Designing a minibinder against a Rhodobacterales glycosyl transferase

The surface this binder covers, on a group 1 glycosyl transferase from Rhodobacterales, is made of exposed beta-strand edges, a proline-rich loop and a largely hydrophobic patch beside a helix. The starting design, a 64-residue minibinder, pairs its own strands with those edges and rests its helix on the patch. All structures and binding effects described here are predicted by computer, and none is measured in a laboratory.

Target sequence: MKAKWIALDHPDPVTDHDLPDADVVIATWWETAFSVSRLSPTKGQKFYFVQHHEVHEALPNHISAGSYHLPLKKITIARWLSDTMAHTYGDTDTIVVPNSVDQSLFHAKERGRQANPTIGLMYSPVAFKGVDTALRAIEHARKSVPDVHLVAFGASPPGKQLGLPPETEFHLAPKQEEIRNIYASCDVFLAASRVEGFGLPILEAMACRTPVVATRTGCAPDVIVNGVNGYLADVEDWELLAEGLIKVLSLDDALWRTLSQSALEQVEQYSWDDATKLFEAALLEG

Starting binder: MKIIIDIPFNDDKDNKKTLKKILKFLPENKDMKITELQARKNPDGGFQVIVVFEKDKKKKKKKK

Modelled complex:
């Protein structure tokens, strides 16, 4: 049956008169949090689905930060967001429902170490993705592991402002099904972001049986356990990232296979079916 | 159970992206369907969208 389509006759935020009665109403962005907070109880129990901390220089921060004080029950996509709600806004009543990975798209066969030690990297020229930090970590790691092969992929070619080493195997705008093969060609995936909402490439790499070395952003602290499936470093700590890279790349085949299997096992908890169940449970428990 | 989701859109690409993310957490299936879509044009361009989901009520206890 096709959904009813209704064109609203005004540009203003929705009100009670615009909406049917319901059991649950969910805000998804700081602006919608204010709209939802004003609805009557007949529109349902009020939730705020928090996918990022919407406080940054491109936003009206004093207003968007105010949204987190509204009397809405929060669902967050990662523990760092729940921690932020508690520590900055005093809201300790939040529920984490993580993003998940599409395991039909991201998977790989069991394997051993690559013939040459191989680091994977997602390239972006955007400063908060921290590719500059990643490249410095790789440069330092090469002092201990001189034959490292770098495989990178990205939506746009490397620019003059942030270039890759000349020998880098670069994949421009690969199709989604090709990306799993890039992850699976690596001994370790490096994610050096300064800021992430969730950081899906971490789960994607792990679903392809690839250990991850990452900064503590997004889901990284939730899913990476040092020495088990990868290594964590503080944001911009390229020295500790390099140490993590060296540790993974120095493992013999048997030990590496153990990290690889542990990475996959961590991801088995992150399916979209499970995310749906958790999300629905959060709405019912309120 | 009826669920209303208020999705702010400042750009047509962002509208589609946000909706796609929500549908991963609340996908349509035999028990959960989108029954209503509302849209309004923002003064500065783009659309604000309301999505209404309905889950078939079966006789269930309220202690889930």
């Amino acid at each position: 049956m096709k959904a009813k389509w209704i064109a609203l006759d005004h540009p203003d935020p929705v009100t009670d008169h615009d909406l049917p009665d319901a059991d649950v109403v969910i805000a998804t962005w700081w602006e919608t949090a204010f709209s939802v907070s004003r609805l009557s109880p007949t529109k349902g129990q009020k939730f705020y689905f928090v996918q990022h901390h919407e406080v940054h220089e491109a936003l009206p921060n004093h207003i968007s930060a105010g949204s987190y004080h509204l009397p809405l029950k929060k669902i967050t996509i990662a523990r760092w967001l729940s921690d932020t709600m508690a520590h900055t806004y005093g809201d300790t009543d939040t529920i984490v429902v993580p993003n998940s990975v599409d395991q039909s798209l991201f998977h790989a066969k069991e394997r051993g170490r690559q013939a040459n030690p191989t680091i994977g990297l997602m390239y972006s020229p955007v400063a908060f993705k921290g590719v500059d930090t990643a490249l410095r970590a790789i440069e330092h790691a090469r002092k201990s592991v001189p034959d490292v092969h770098l495989v990178a992929f990205g939506a746009s070619p490397p620019g003059k402002q942030l270039g890759l080493p000349p020998e880098t195997e670069f994949h421009l705008a690969p199709k989604q099904e090709e990306i799993r093969n890039i992850y699976a060609s690596c001994d370790v995936f490096l994610a050096a972001s300064r800021v992430e909402g969730f950081g899906l490439p971490i789960l994607e790499a792990m679903a392809c049986r690839t250990p991850v070395v990452a900064t503590r952003t997004g889901c990284a602290p939730d899913v990476i356990v040092n020495g088990v499936n990868g290594y964590l470093a503080d944001v911009e700590d390229w020295e500790l990232l390099a140490e993590g890279l060296i540790k993974v790349l120095s493992l013999d085949d048997a030990l590496w296979r153990t990290l690889s299997q542990s990475a996959l096992e961590q991801v088995e908890q992150y399916s979209w079916d499970d995310a749906t169940k958790l999300f629905e449970a959060a709405l019912l428990e309120g | 159970m009826k669920i209303i989701i208020d999705i702010p859109f400042n750009d047509d690409k962002d509208n589609k992206k946000t909706l796609k993310k929500i549908l991963k957490f609340l996908p349509e299936n035999k028990d959960m369907k989108i029954t209503e879509l509302q849209a309004r044009k923002n003064p500065d361009g783009g659309f604000q969208v309301i999505v209404v989901f309905e889950k078939d009520k079966k006789k269930k206890k309220k202690k889930k």

Each step applies mutations, chosen by a script, to the parent sequence, meaning the best design so far. Mutations always refer to the binder.

1. K13T/K30M underperforms the starting design in silico. Neither loop lysine has a steady partner on the target, and the new threonine finds none. The methionine reaches target T276 and E280, but binder K24 loses target W272 and its backbone hydrogen bond to T276, while binder F25 leaves target F49. The loop may gain its foothold at the helix's expense.

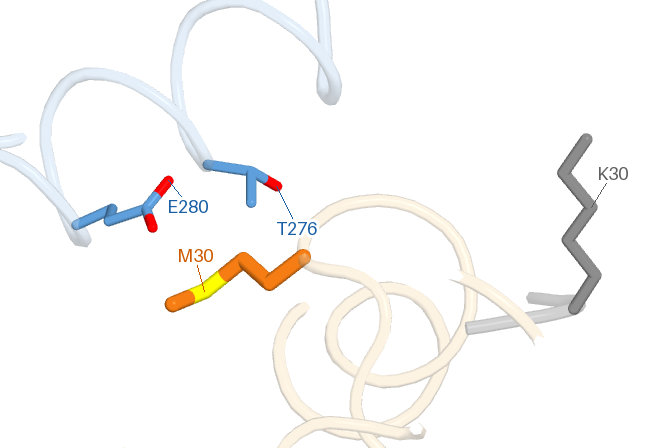
K30M near target T276 and E280, with the old binder laid onto the new pose, the old side chain gray, the new one orange and target residues blue. The close-ups each come from a single predicted structure, whose polar contacts are dashed; the text counts only contacts that most of the models share.

2. I5L/K24G underperforms by a wide margin in silico. In the parent sequence, I5 lies against target I26 and K24 against target W272, but the mutant cannot be placed reliably on the target. Glycine tends to destabilize helices, and leucine favors strands less than isoleucine does, so either could contribute.

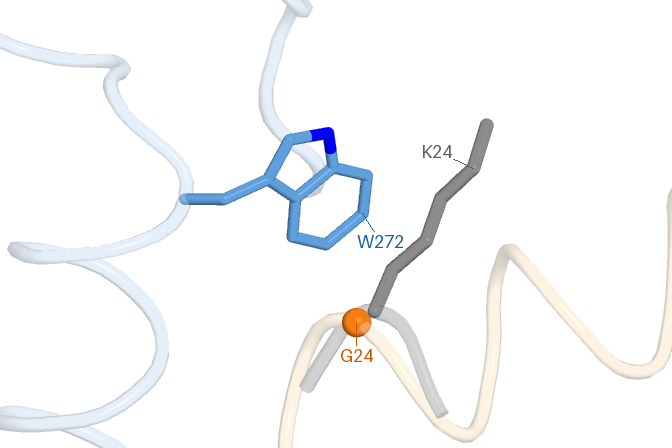
K24G beside target W272.

3. P43K leaves performance about level in silico. The loop proline touches target P11, whereas lysine settles on no partner, which suggests that this contact is dispensable.

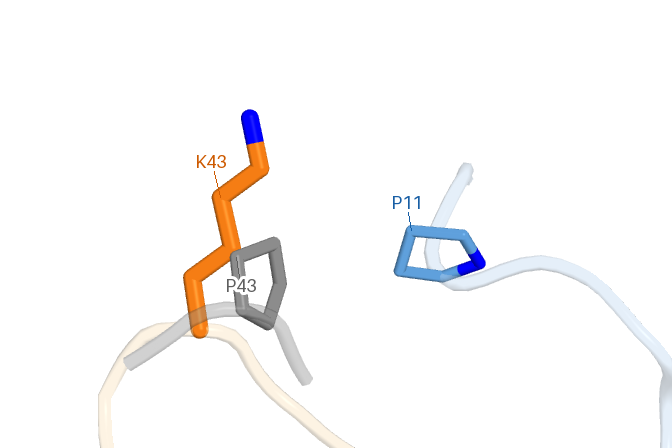
P43K beside target P11.

4. F25L outperforms the starting design in silico and becomes the parent sequence. On the binder's helix, leucine keeps the contacts with target F49, W272, A275 and F279 and the backbone hydrogen bond to T276, giving up V97, P98 and N99. Binder T18 now meets target T28 and Q51, and binder K21 reaches target F49, although binder Q38 and R40 shed some contacts. The smaller side chain may let the helix settle more snugly.

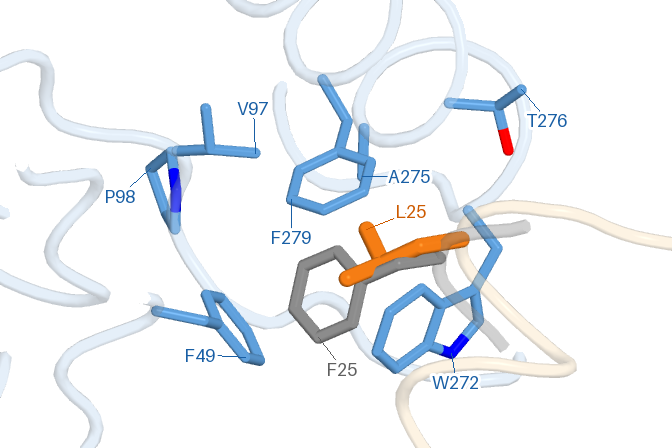
F25L among target F49, W272, A275 and F279.

5. With E28L, the design underperforms heavily in silico. Neither side chain at this loop position holds the target steadily. Among several shifts elsewhere, binder K55 loses its salt bridge to target E280. Replacing a charge with a greasy group may disturb the loop, but direct contacts do not explain so large a drop.

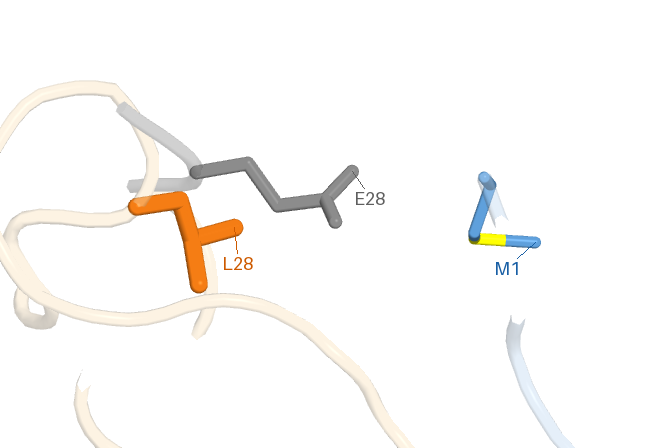
E28L with target M1.

6. I4L/L37I/Q38Y outperforms the parent sequence in silico, and all three strand mutations carry forward. Binder L4 keeps its backbone pairing with target V24 and I26 but releases P20, while binder I37 keeps its own pairing and adds target A3. The tyrosine trades glutamine's hydrogen bond to the target D18 backbone for contact with L8, L19 and P20. A broad ring plausibly suits that nonpolar surface, though the gain cannot be assigned to any one mutation.

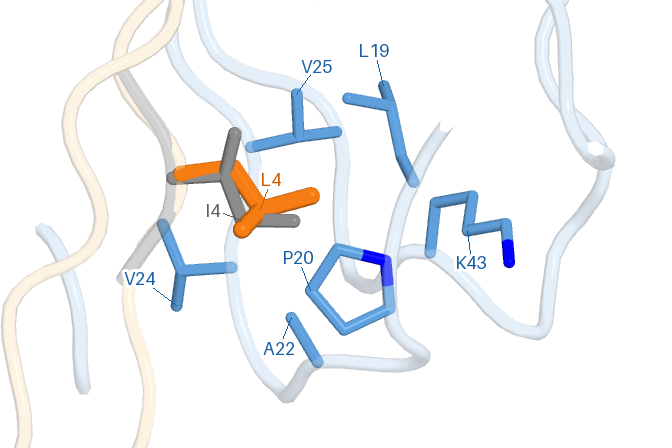
I4L among target L19, P20, A22 and V25.

7. K21L/R40M roughly matches the parent sequence in silico and is not kept. On the helix, leucine loses lysine's hydrogen bond to target Q51 and adds contact with W272. On the second strand, methionine touches target L8 and V14 but cannot replace arginine's hydrogen bonds to the backbone of P11 and D12. Both mutations could be neutral, or their effects could cancel.

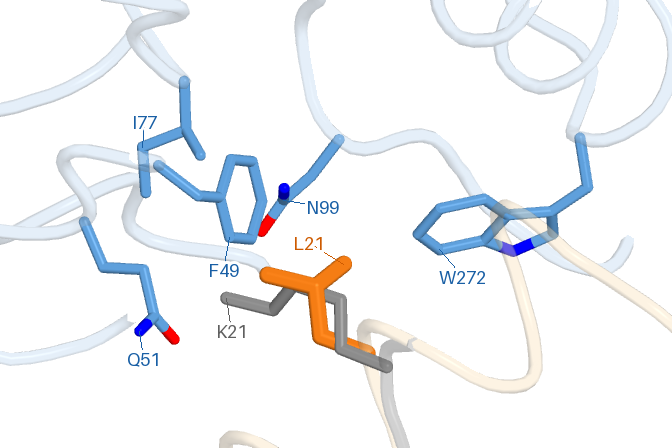
K21L near target F49, Q51, N99 and W272.

8. The first-strand pair I3V/P8L underperforms in silico. Valine retains the contacts with target V24 and I26, while position 8 moves from target W29 and T32 to E31, a charged partner for a nonpolar leucine. Binder K21 also leaves target F49, and binder L25 loses its hydrogen bond to target T276, suggesting that the disturbance spreads to the helix.

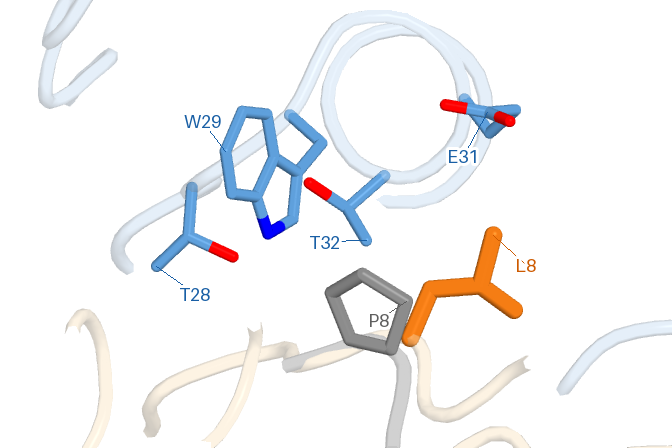
P8L near target W29, E31 and T32.

9. R40Q/Q48N makes little difference in silico, so the parent sequence stays. Glutamine at position 40 still hydrogen-bonds to the target loop's backbone, now at H10 and D12. On the third strand, the shorter asparagine loses the bonds to target V14 and S35 and only grazes T32. Those bonds seem expendable here, as does the positive charge at position 40.

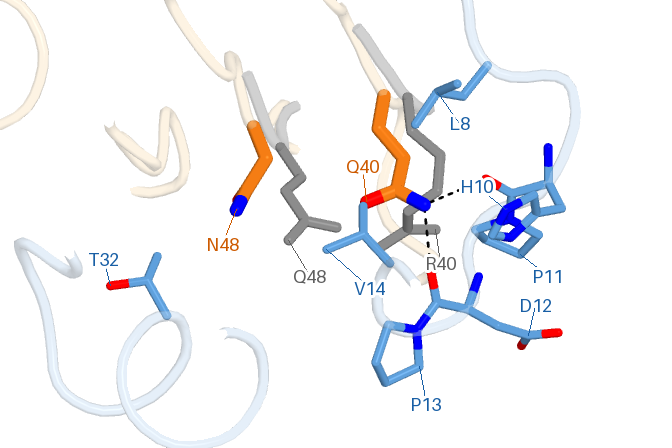
R40Q/Q48N with target H10, P11, D12, V14 and T32.

10. In silico, I3V/K24R/R40H underperforms. Valine keeps the same partners, and binder R24 adds a salt bridge to target D102. Histidine bonds to the backbone of target H10 and D12, where arginine reaches P11 and D12. Meanwhile binder I5 leaves target I26, and binder L25 and Q48 lose hydrogen bonds to target T276 and V14. The cause is not isolated, but a new salt bridge clearly does not guarantee a better prediction.

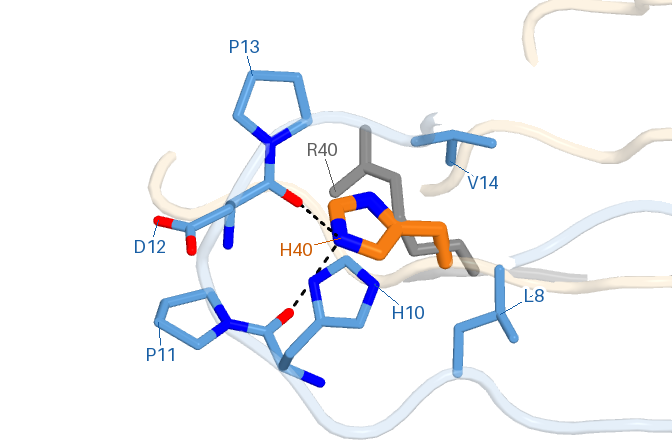
R40H beside target L8 and the loop from H10 to V14.

11. D6Q/I37M/R40P also underperforms in silico. Glutamine preserves the first strand's pairing and exchanges contact with target V36 for a hydrogen bond to S35, while methionine gives up target A3. Proline merely brushes the target loop that arginine bonds to. Since it cannot donate a hydrogen bond and fits strands poorly, it is a reasonable suspect, though it is not tested alone.

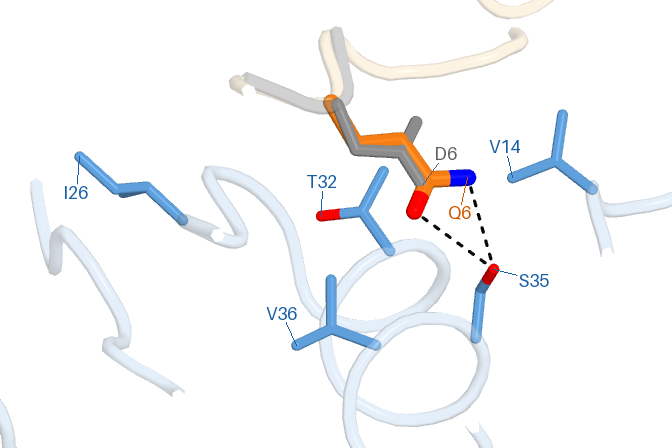
D6Q near target I26, T32, S35 and V36.

12. R40H by itself underperforms in silico. Histidine again bonds to the backbone of target H10 in place of P11, and binder Q48 loses its bond to target V14. That bond also disappears in steps 7 and 9 without a net penalty, so it is an incomplete explanation. Perhaps a rigid ring fits here less easily than flexible arginine, glutamine or methionine.

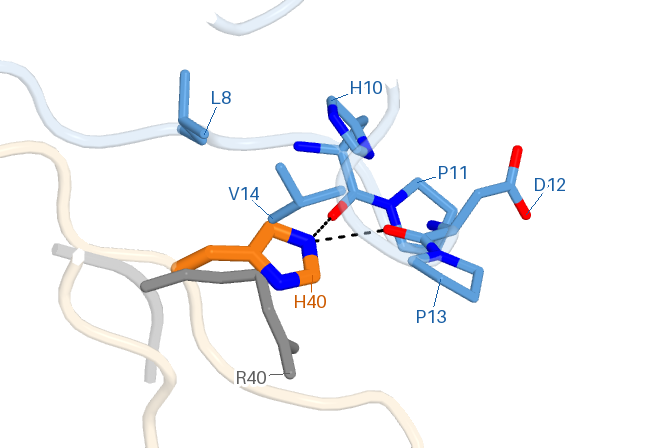
R40H with target H10, P11, D12 and V14.

13. Tried alone, K30M underperforms the parent sequence in silico. This time neither lysine nor methionine has a lasting target contact, yet binder K21 loses target F49 and binder L25 loses its bond to target T276. As in step 1, a hydrophobic residue in this loop accompanies lost helix contacts, which points to an indirect effect.

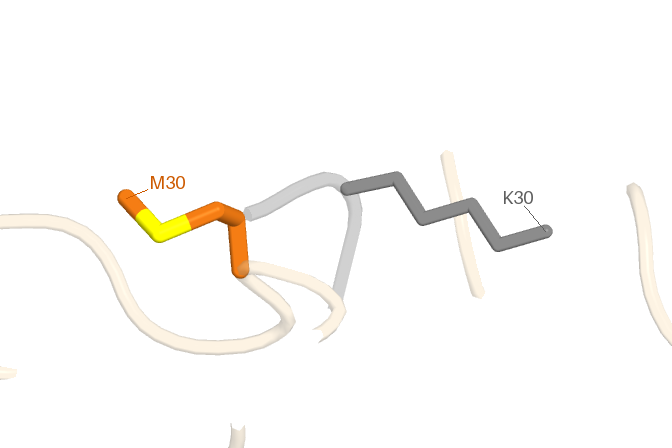
K30M, with the old binder laid onto the new pose and no target residue near enough to draw.

14. E36D/K41A comes out about even in silico and is left behind. On the second strand, aspartate meets target I6 as glutamate does, and alanine, like lysine, only skims target H10. The longer side chains appear to add little.

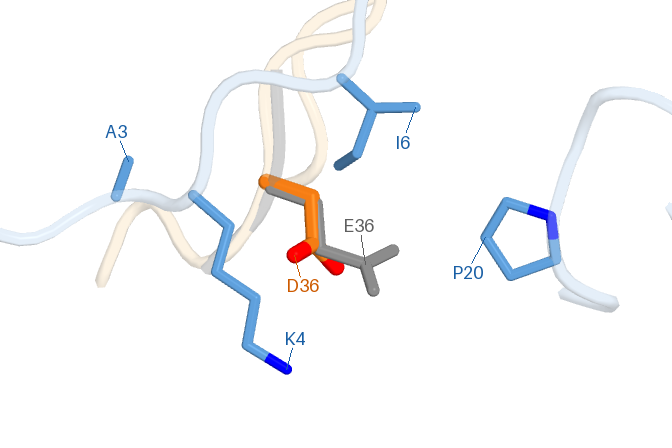
E36D near target A3, K4, I6 and P20.

15. K21I/I34L outperforms in silico, giving a new parent sequence. Isoleucine at position 21 drops lysine's contacts with target Q51 and N99 and lies against F49 and W272. Position 34 grazes target A3 before and after, while binder M1 and K2 pick up target D23 and P20. A nonpolar side chain against aromatic rings is an appealing explanation, but I34L may contribute, and the similar K21L brings no net gain alongside R40M in step 7.

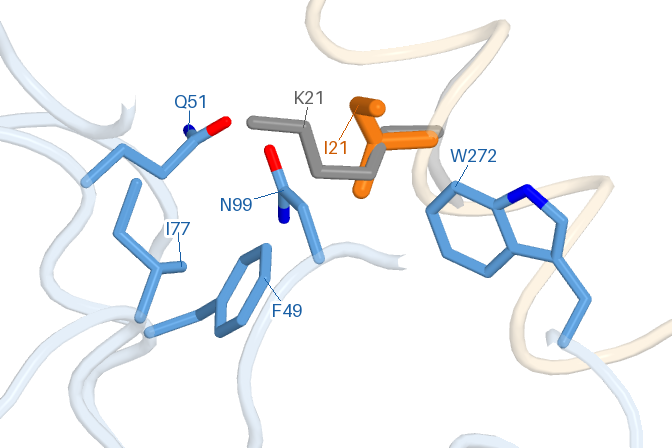
K21I near target F49, Q51, N99 and W272.

16. T35I/R40H underperforms the new parent sequence in silico. Position 35 keeps its backbone pairing with target K4. Histidine retains the hydrogen bond to target D12 but loses the one to P11, while binder Y38 leaves target L8, and binder D6 and Q48 lose bonds to target S35 and V14. Given step 12, histidine is the likelier cause.

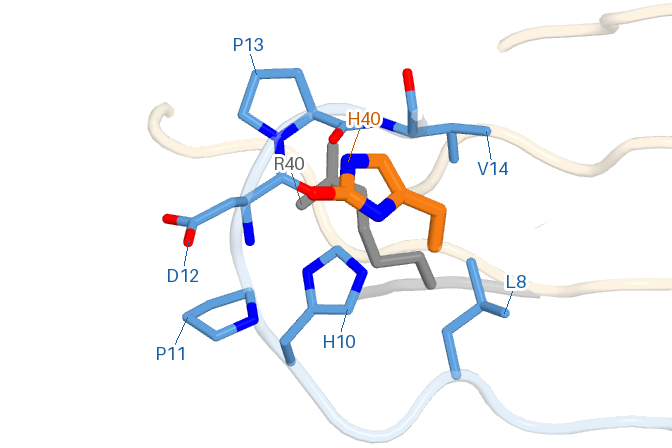
R40H near target L8, P11, D12 and P13.

17. T35I alone performs on a par with the parent sequence in silico and is not adopted. Both residues pair with target K4 through the backbone, and both are beta-branched, a shape that suits strands. This supports attributing the previous step's decline to R40H.

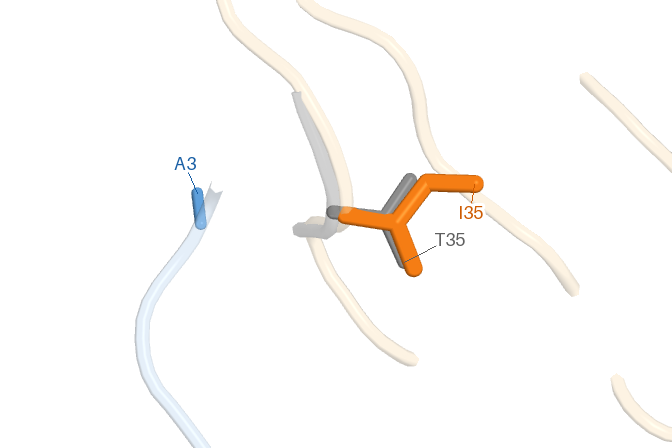
T35I beside target A3.

The best design comes from step 15 and carries I4L/K21I/F25L/I34L/L37I/Q38Y. It far outperforms the starting binder in silico, and its interface is predicted with confidence.

Final binder: MKILIDIPFNDDKDNKKTLKIILKLLPENKDMKLTEIYARKNPDGGFQVIVVFEKDKKKKKKKK

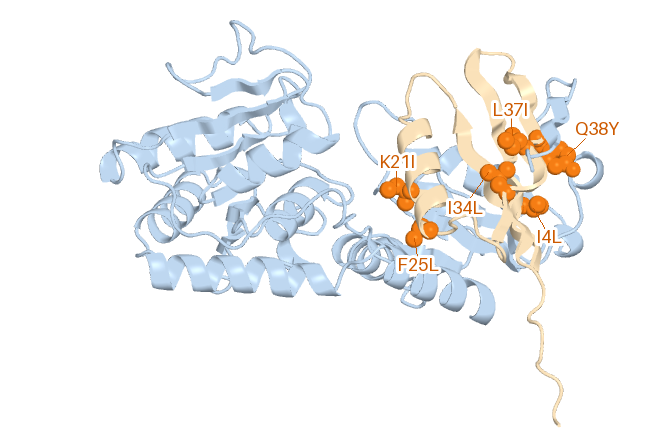
The final complex, with the target pale blue, the binder pale orange and side chains that differ from the start as orange spheres.

The predictions favor a binder anchored by backbone pairing, with positions 2, 4 and 6 running along target D23 to I26, and positions 35, 37 and 39 along target K4 to L8. Around these strands they favor nonpolar coverage, supplied as a group by binder L4, I37 and Y38. On the helix, they prefer leucine to phenylalanine at position 25, facing target F49, W272, A275 and F279. Isoleucine at position 21 also appears to suit that patch, though its evidence is shared with I34L.

At binder position 40, the predictions favor a long, flexible side chain beside the target loop: arginine is retained, and glutamine or methionine is tolerated in the combinations tried. Binder positions 35, 36, 41 and 43 accept the substitutions made there. The clearest things to avoid are histidine at 40 and hydrophobic replacements for the charged binder loop residues E28 and K30. Glycine at 24, proline at 40, valine at 3 and leucine at 5 or 8 also warrant caution, although they underperform only in combinations that leave their individual effects unknown.